Side-chain changes in a minibinder for a Cyclobacterium molybdopterin-dependent oxidoreductase

The starting design is an 83-residue minibinder that lays three strands against a molybdopterin-dependent oxidoreductase from Cyclobacterium, possibly a single domain of that protein. All structures and binding effects described here are computed rather than measured.

Target sequence: MVDDLMQMGPEELRIKDKDGNRLTFKGVNLSKVLEKAGAPTSARIRGENLAKYILIHAKDGYQAVFSLTEVDSSFTDAMVLLVFQEDGKPLPPGIGPFRLVVPHEKKQARWVREVIEIEIKSANE

Starting design: QPPSRTIKIKIIKLKDGTLLILFVLQGNGTIRIRLFKAHPARSAGDNADEIMEVIAEYFREHQYDLDEEDEEFLERIEKRLRQ

Here is the predicted structure of the unmutated complex.
Amino acid sequence: MVDDLMQMGPEELRIKDKDGNRLTFKGVNLSKVLEKAGAPTSARIRGENLAKYILIHAKDGYQAVFSLTEVDSSFTDAMVLLVFQEDGKPLPPGIGPFRLVVPHEKKQARWVREVIEIEIKSANE
Amino acid sequence: QPPSRTIKIKIIKLKDGTLLILFVLQGNGTIRIRLFKAHPARSAGDNADEIMEVIAEYFREHQYDLDEEDEEFLERIEKRLRQ
């Protein structure tokens, strides 16, 4: 049983939609959430940890998978953001309180809404 | 009687005053993280009440038996939240 309050900075991500409208997301890097939870990150993603993956659980049962490496800054410049605000406002019901934003992907299939749980599992189990 | 799994609670205060709570269940080679965000517009007392209720519900859901160290930790958490 562990841990007390810690501080970390939120990250902002600005994008333009197809119509040129600006969207600003505020959230935390998913990899940093995993690190605070004790999952393997950075230098620890080696050996058997390369067979581990992240299962995202949404309130309505929607699920998406990421490998540990594809969200980790030691392996990629691409970012997966766990978002709790859009344009300075909390996310509305049906989208929040948390969603994923995956700006480097052409499709938004992994921009999971209503994220309630994140699970780290091994393919070798 | 050692526990077959561990539960951790991480409370992260973001620079804008938002509290992000991670409920971490670890065992059998897996890690599960349940997420909760406290409302920054609420008073510290109201946020503390809600967070402590969510923690209690989480322990009941997972049938986790609290030991003395767990209870002391939760008392410290509640005290800090109410400041």

The binder's first strand follows the target's N-terminal segment, and its second covers target Val33, Ala37 and Phe98. The third forms backbone hydrogen bonds with target Ile116, Ile118 and Ile120, while two helices reach the target's N-terminus. Each mutant is built on and compared with the reference, the best design so far.

(1) K13E/L14H changes Lys13, backbone-bonded to target Met6 and Met8, and Leu14, which rests against target Met8, Pro10, Val28 and Phe84. The mutant ranks lower. Glu13 loses those bonds and His14 keeps only target Pro10 and Phe84, suggesting a loosened first strand.

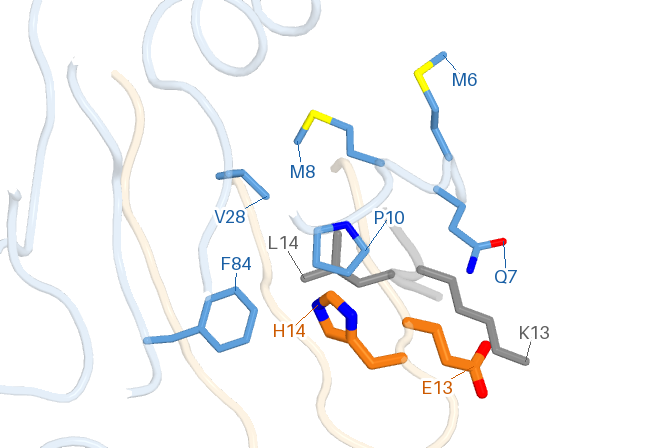
L14H and K13E near target Met6, Met8, Pro10 and Phe84, with old side chains gray, new ones orange and target residues blue. Each close-up shows one of several predicted models, with close polar atoms joined by dashes; the text counts only contacts that most of the models share.

(2) L22A/R32Y/L35I replaces Leu22, on target Val33; Arg32, salt-bridged to target Glu117 and Glu119; and Leu35, on target Leu82, Phe98 and Ile118. The calculation strongly disfavors it. No reliable pose emerges, so lost charge pairing and hydrophobic bulk are only possible explanations.

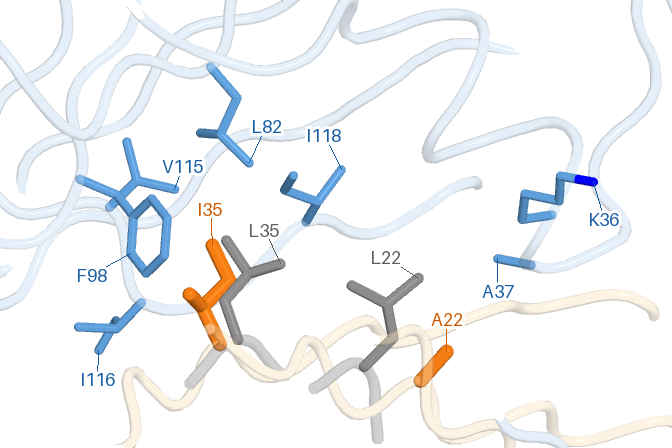
L35I and L22A near target Ala37, Leu82, Phe98 and Ile118.

(3) V24I/I31M/F73E alters Val24, on target Ala37; Ile31, on target Ala39 and Ile120; and helical Phe73, on the target's first three residues. It ranks higher and becomes the reference. Ile24 keeps its partner, Met31 additionally reaches target Ala37 and Gly38, and Glu73 makes no lasting contact. Fuller coverage of these small target residues may help, although no change is isolated.

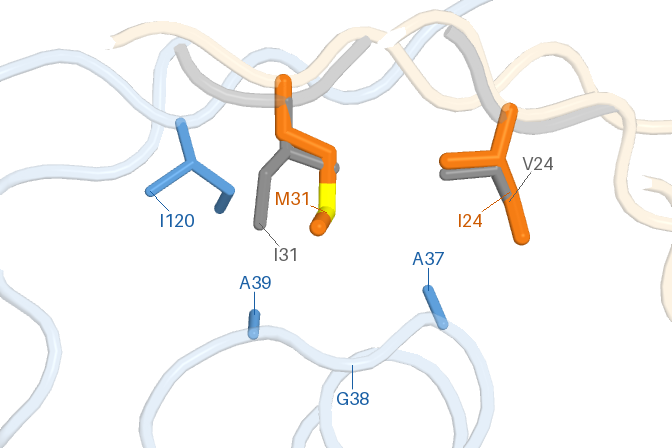
I31M and V24I beside target Ala37, Gly38, Ala39 and Ile120.

(4) L14W/G29N/K37S changes Leu14, on target Pro10 and Phe84; loop residue Gly29, grazing target Ile120; and Lys37, on target Phe84 and Phe98. The combination is predicted to be neutral and is not retained. Trp14 spreads further and hydrogen-bonds to the target Met8 backbone, while Ser37 loses target Phe84, so gains and losses may cancel.

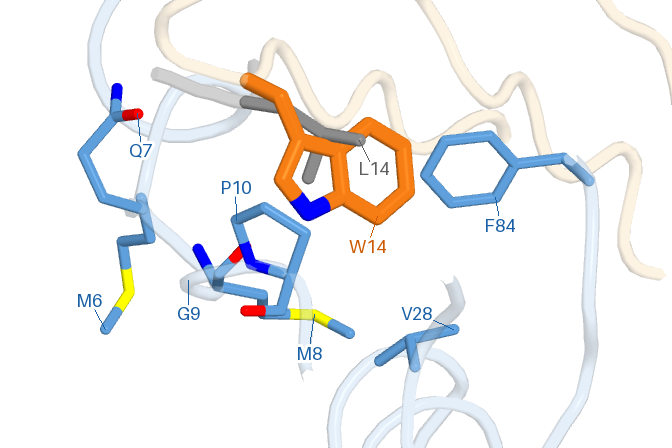
L14W among target Met8, Gly9, Pro10, Val28 and Phe84.

(5) L20F/R32L replaces Leu20, against target Val28 and Phe98, and Arg32, paired with target Glu117 and Glu119. By the model, this mutant is much less likely to bind. Phe20 only brushes target Phe98, and Leu32 lies against the glutamates without balancing their charge. Either defect could contribute.

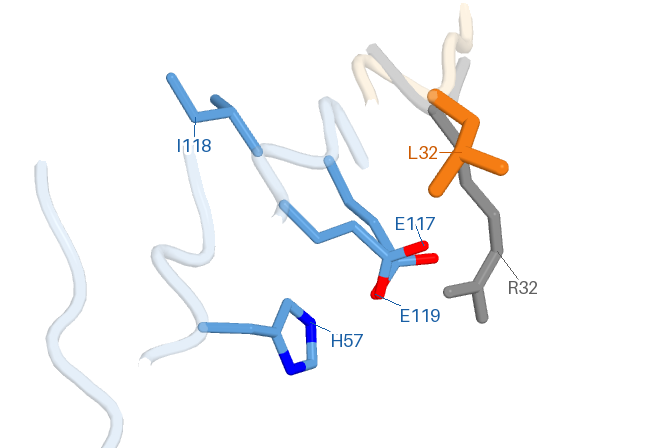
R32L near target His57, Glu117 and Glu119.

(6) L22M/R80W alters Leu22, on target Val33 and Ala37, and helical Arg80, which skims target Val2. The pair is favored by the calculation and carried forward. Met22 meets target Lys36, Trp80 meets target Leu5, and binder Lys10 gains a hydrogen bond to the target Lys36 backbone. Flexible methionine may fit this target helix better than branched leucine.

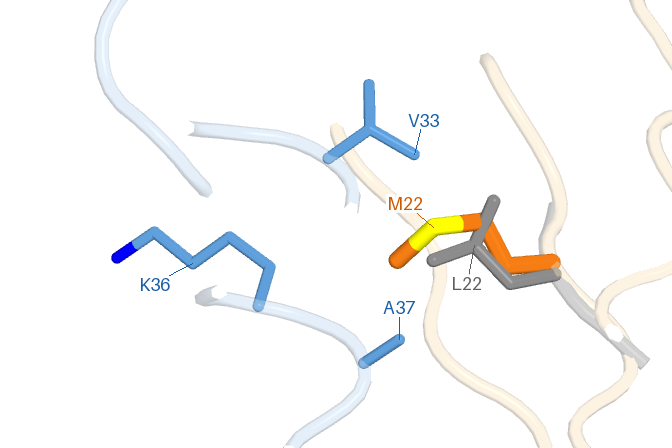
L22M beside target Val33, Lys36 and Ala37.

(7) K10R changes the first-strand lysine that bonds to the target Lys36 backbone. The ranking is essentially unchanged, and the reference stays. Arg10 keeps the bond and adds a salt bridge to target Asp3, whose value may be offset by the cost of shedding water.

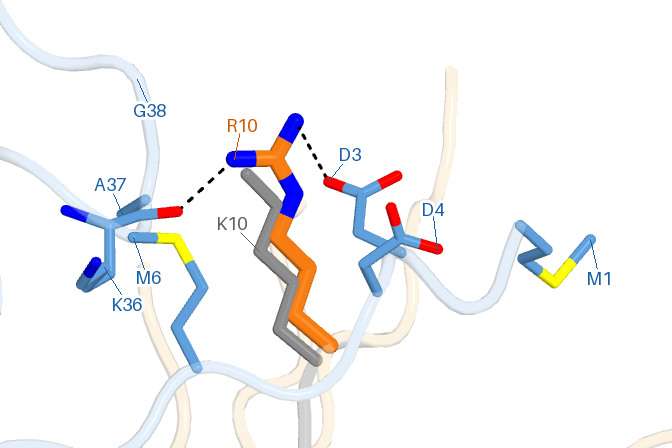
K10R near target Asp3 and Lys36.

(8) D70L replaces a second-helix aspartate that scarcely reaches target Met1. The change is predicted to be deleterious. Leu70 finds no stable target partner. The contacts do not explain the decline, though an exposed hydrophobic side chain could be costly.

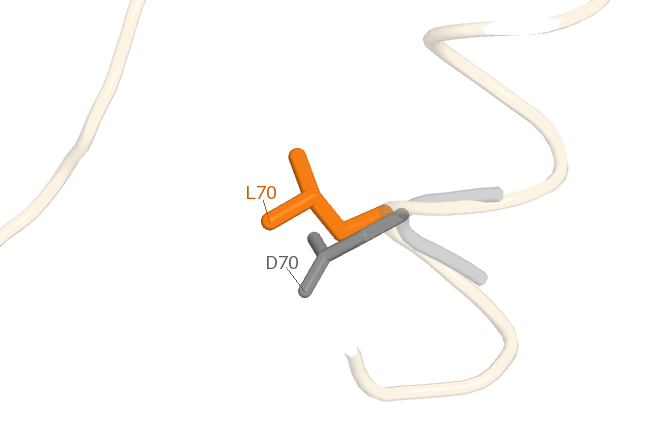
D70L, with the old binder laid onto the new pose and no target residue close enough to draw.

(9) K10L/G29I changes Lys10, bonded to the target Lys36 backbone, and Gly29, lightly touching target Ile120 and Glu125. The mutant ranks far lower. Leu10 contacts target Asp3 and Lys36 without that bond, and Ile29 meets target Glu125. The first strand gains backbone bonds, but binder Asp16 loses its salt bridge to target Lys26. Lost polar contacts or a stiffer loop may be responsible.

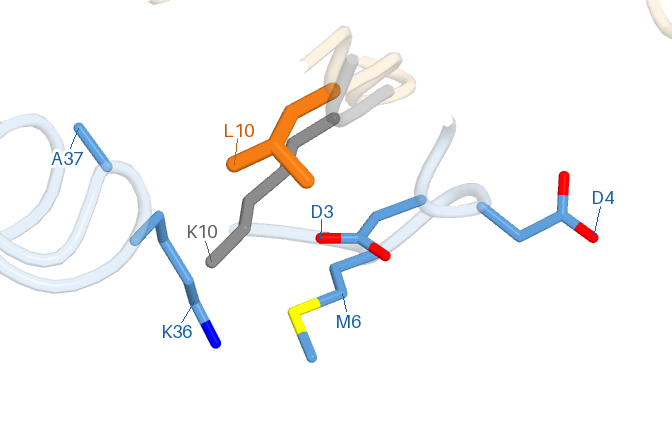
K10L near target Asp3, Met6 and Lys36.

(10) K10H/L14G/R76N replaces Lys10, bonded to target Lys36; Leu14, on target Met8, Val28 and Phe84; and Arg76, which lacks a steady partner. It is strongly disfavored by the calculation. The binder shifts, with His10 against target Met1 and Lys36, Gly14 grazing target Leu5, and Asn76 still unengaged. Removing the leucine plausibly releases a hydrophobic anchor, but its effect is not isolated.

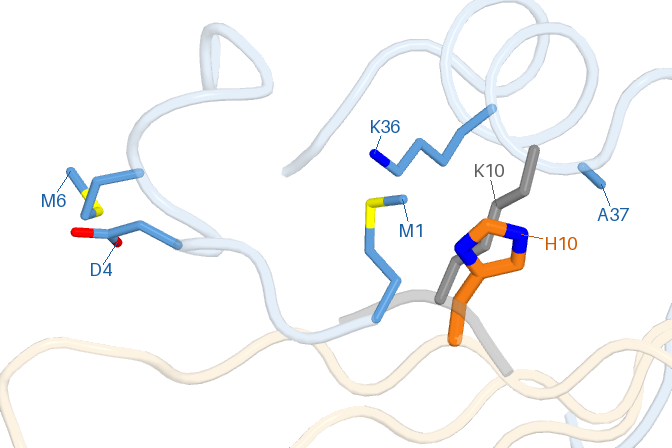
K10H near target Met1 and Lys36.

(11) R34N/K37Y alters third-strand Arg34, salt-bridged to target Glu117, and Lys37, on target Phe84 and Phe98. The predicted effect is neutral, leaving the reference in place. Asn34 hydrogen-bonds to target Glu117 and the Ile116 backbone, and Tyr37 adds target Pro97. Binder Leu35 loses its hold on target Ile116 and Ile118, perhaps offsetting these gains.

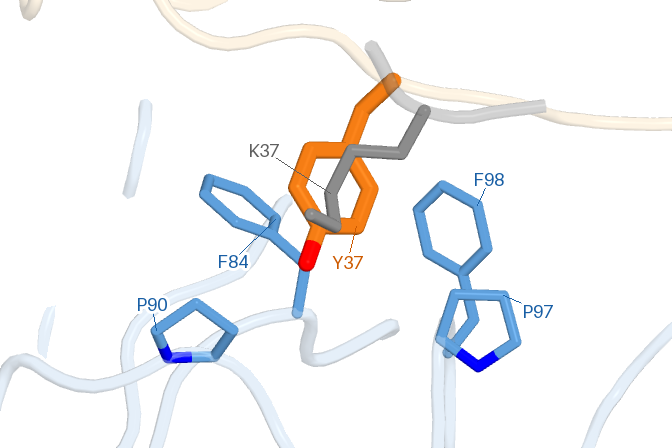
K37Y beside target Phe84, Pro97 and Phe98.

(12) I11L changes a first-strand residue that now has no persistent target contact. The mutant is more likely to bind, by the model, and becomes the reference. Leu11 reaches target Val2, while binder Met22 and Leu35 gain target Val33 and some other contacts lapse. Moving the side chain's branch point outward may improve the fit against the target's N-terminal helix.

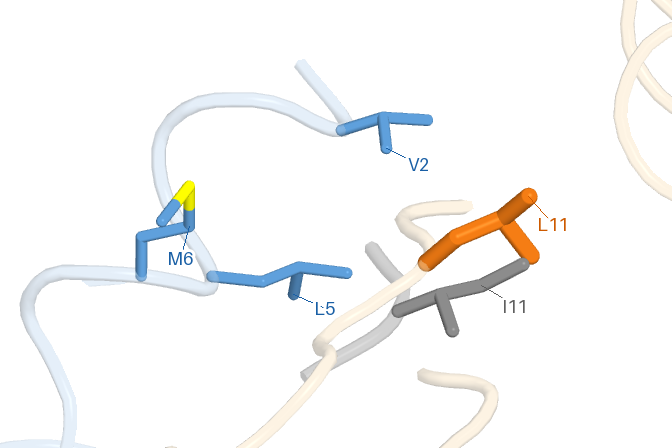
I11L near target Val2, Leu5 and Met6.

(13) M22L restores leucine where methionine touches target Val33, Lys36 and Ala37. The reversal is predicted to be strongly deleterious. Leu22 touches the same residues, so its partners do not explain the result, but binder Lys10 loses its bond to the target Lys36 backbone. That bond appeared in mutant 6, suggesting that methionine permits a more suitable local geometry.

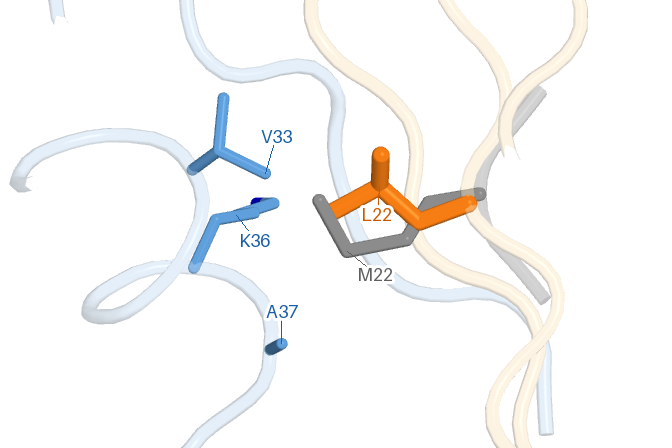
M22L beside target Val33, Lys36 and Ala37.

(14) E69Q removes a charge from a second-helix position with no regular target partner. It ranks about level and is not kept. Gln69 also stays off the interface, which probably explains the indifference.

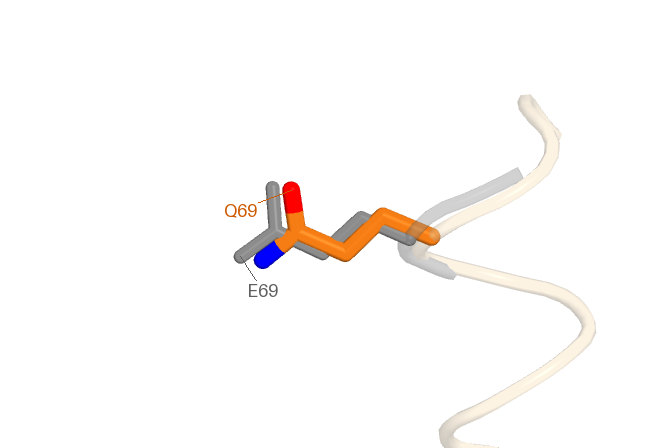
E69Q, with no target residue close enough to draw.

(15) K10R/K13R/E71R changes Lys10, bonded to target Lys36; Lys13, brushing target Leu5, Met6 and Met8; and unengaged Glu71. The calculation disfavors the mutant. Arg10 keeps its bond and adds target Met6, Arg13 forms a backbone bond with that methionine, and Arg71 remains unengaged. These contacts leave the decline unexplained.

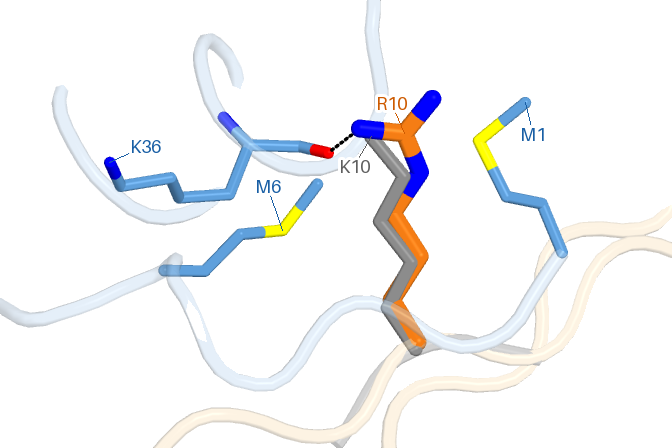
K10R near target Met1, Met6 and Lys36.

(16) I9T/K13R replaces Ile9, grazing target Met1, and Lys13, loosely beside target Leu5, Met6 and Met8. Binding is much less likely, by the model. Thr9 and Arg13 form backbone bonds with target Met1 and Met6, respectively, but binder Met22 and Leu35 both leave target Val33. Closer backbone pairing may come at the expense of hydrophobic packing.

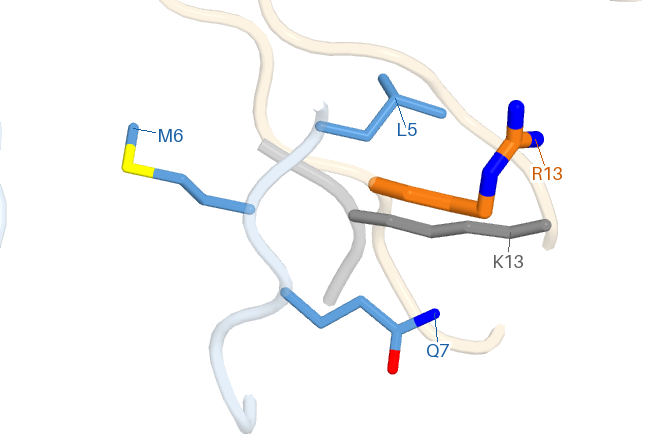
K13R beside target Leu5, Met6 and Gln7.

(17) K10R/K15S/M22L alters Lys10, bonded to target Lys36; loop residue Lys15, on target Gln7 and Gly9; and Met22, on target Val33, Lys36 and Ala37. It ranks far lower. Arg10 bonds instead to the target Met1 backbone, Ser15 pairs its backbone with target Met8, and Leu22 loses target Ala37. Given mutant 13, M22L is a likely contributor.

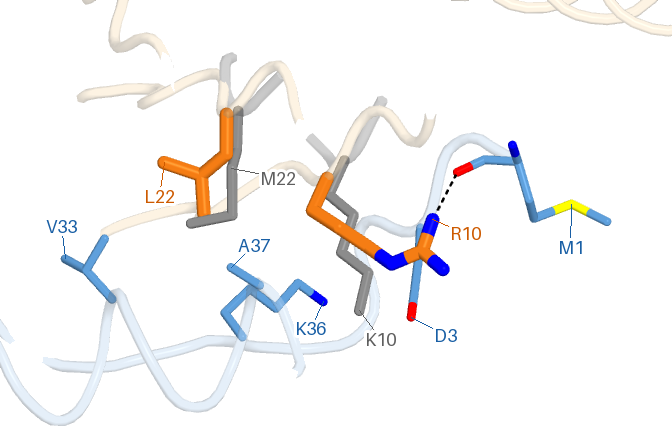
K10R and M22L near target Met1, Asp3, Val33 and Lys36.

(18) K10R/E72R changes Lys10, bonded to target Lys36, and helical Glu72, which has no lasting target contact. The pair is predicted to be deleterious. Arg10 keeps its bond, touches target Met6 and bridges to target Asp3, while Arg72 finds no partner. The contacts offer no explanation, although the earlier neutrality of K10R casts suspicion on the charge reversal.

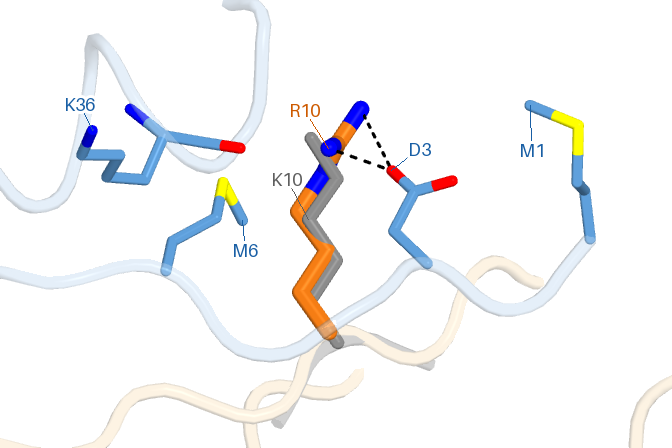
K10R near target Asp3, Met6 and Lys36.

The best design is mutant 12, which carries I11L/L22M/V24I/I31M/F73E/R80W. It ranks far higher than the starting design, and its interface is predicted with confidence.

Final design: QPPSRTIKIKLIKLKDGTLLIMFILQGNGTMRIRLFKAHPARSAGDNADEIMEVIAEYFREHQYDLDEEDEEELERIEKWLRQ

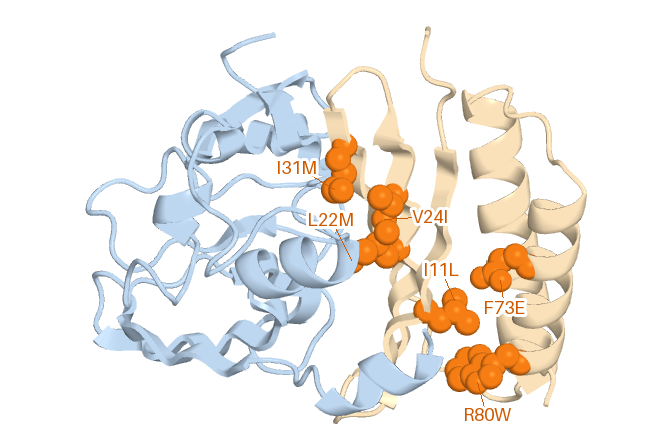
The final complex, with the target pale blue, the binder pale orange and side chains that differ from the start as orange spheres.

For this target, the predictions favor a hydrophobic sheet face whose edge pairs, through binder Met31 and Ile33, with the backbone of target Ile120 and Ile118. The best-supported choices are methionine at binder position 22, against target Val33, Lys36 and Ala37, and leucine at 11, against target Val2. Binder Ile24, Met31, Glu73 and Trp80 are supported only in combination. Position 14 appears to need a sizable hydrophobic side chain for the patch around target Val28 and Phe84, while binder Leu20 and Leu35 cover target Phe98.

Among polar contacts, the predictions favor keeping binder Arg32 opposite target Glu117 and Glu119, and a long hydrogen-bond donor at 10 for the target Lys36 backbone, although both inferences rest on combined changes. They disfavor leucine at binder positions 22 and 70, as well as the tested combinations that replace Lys13 or turn second-helix glutamates into arginines. Added hydrogen bonds or salt bridges do not by themselves ensure better predicted binding.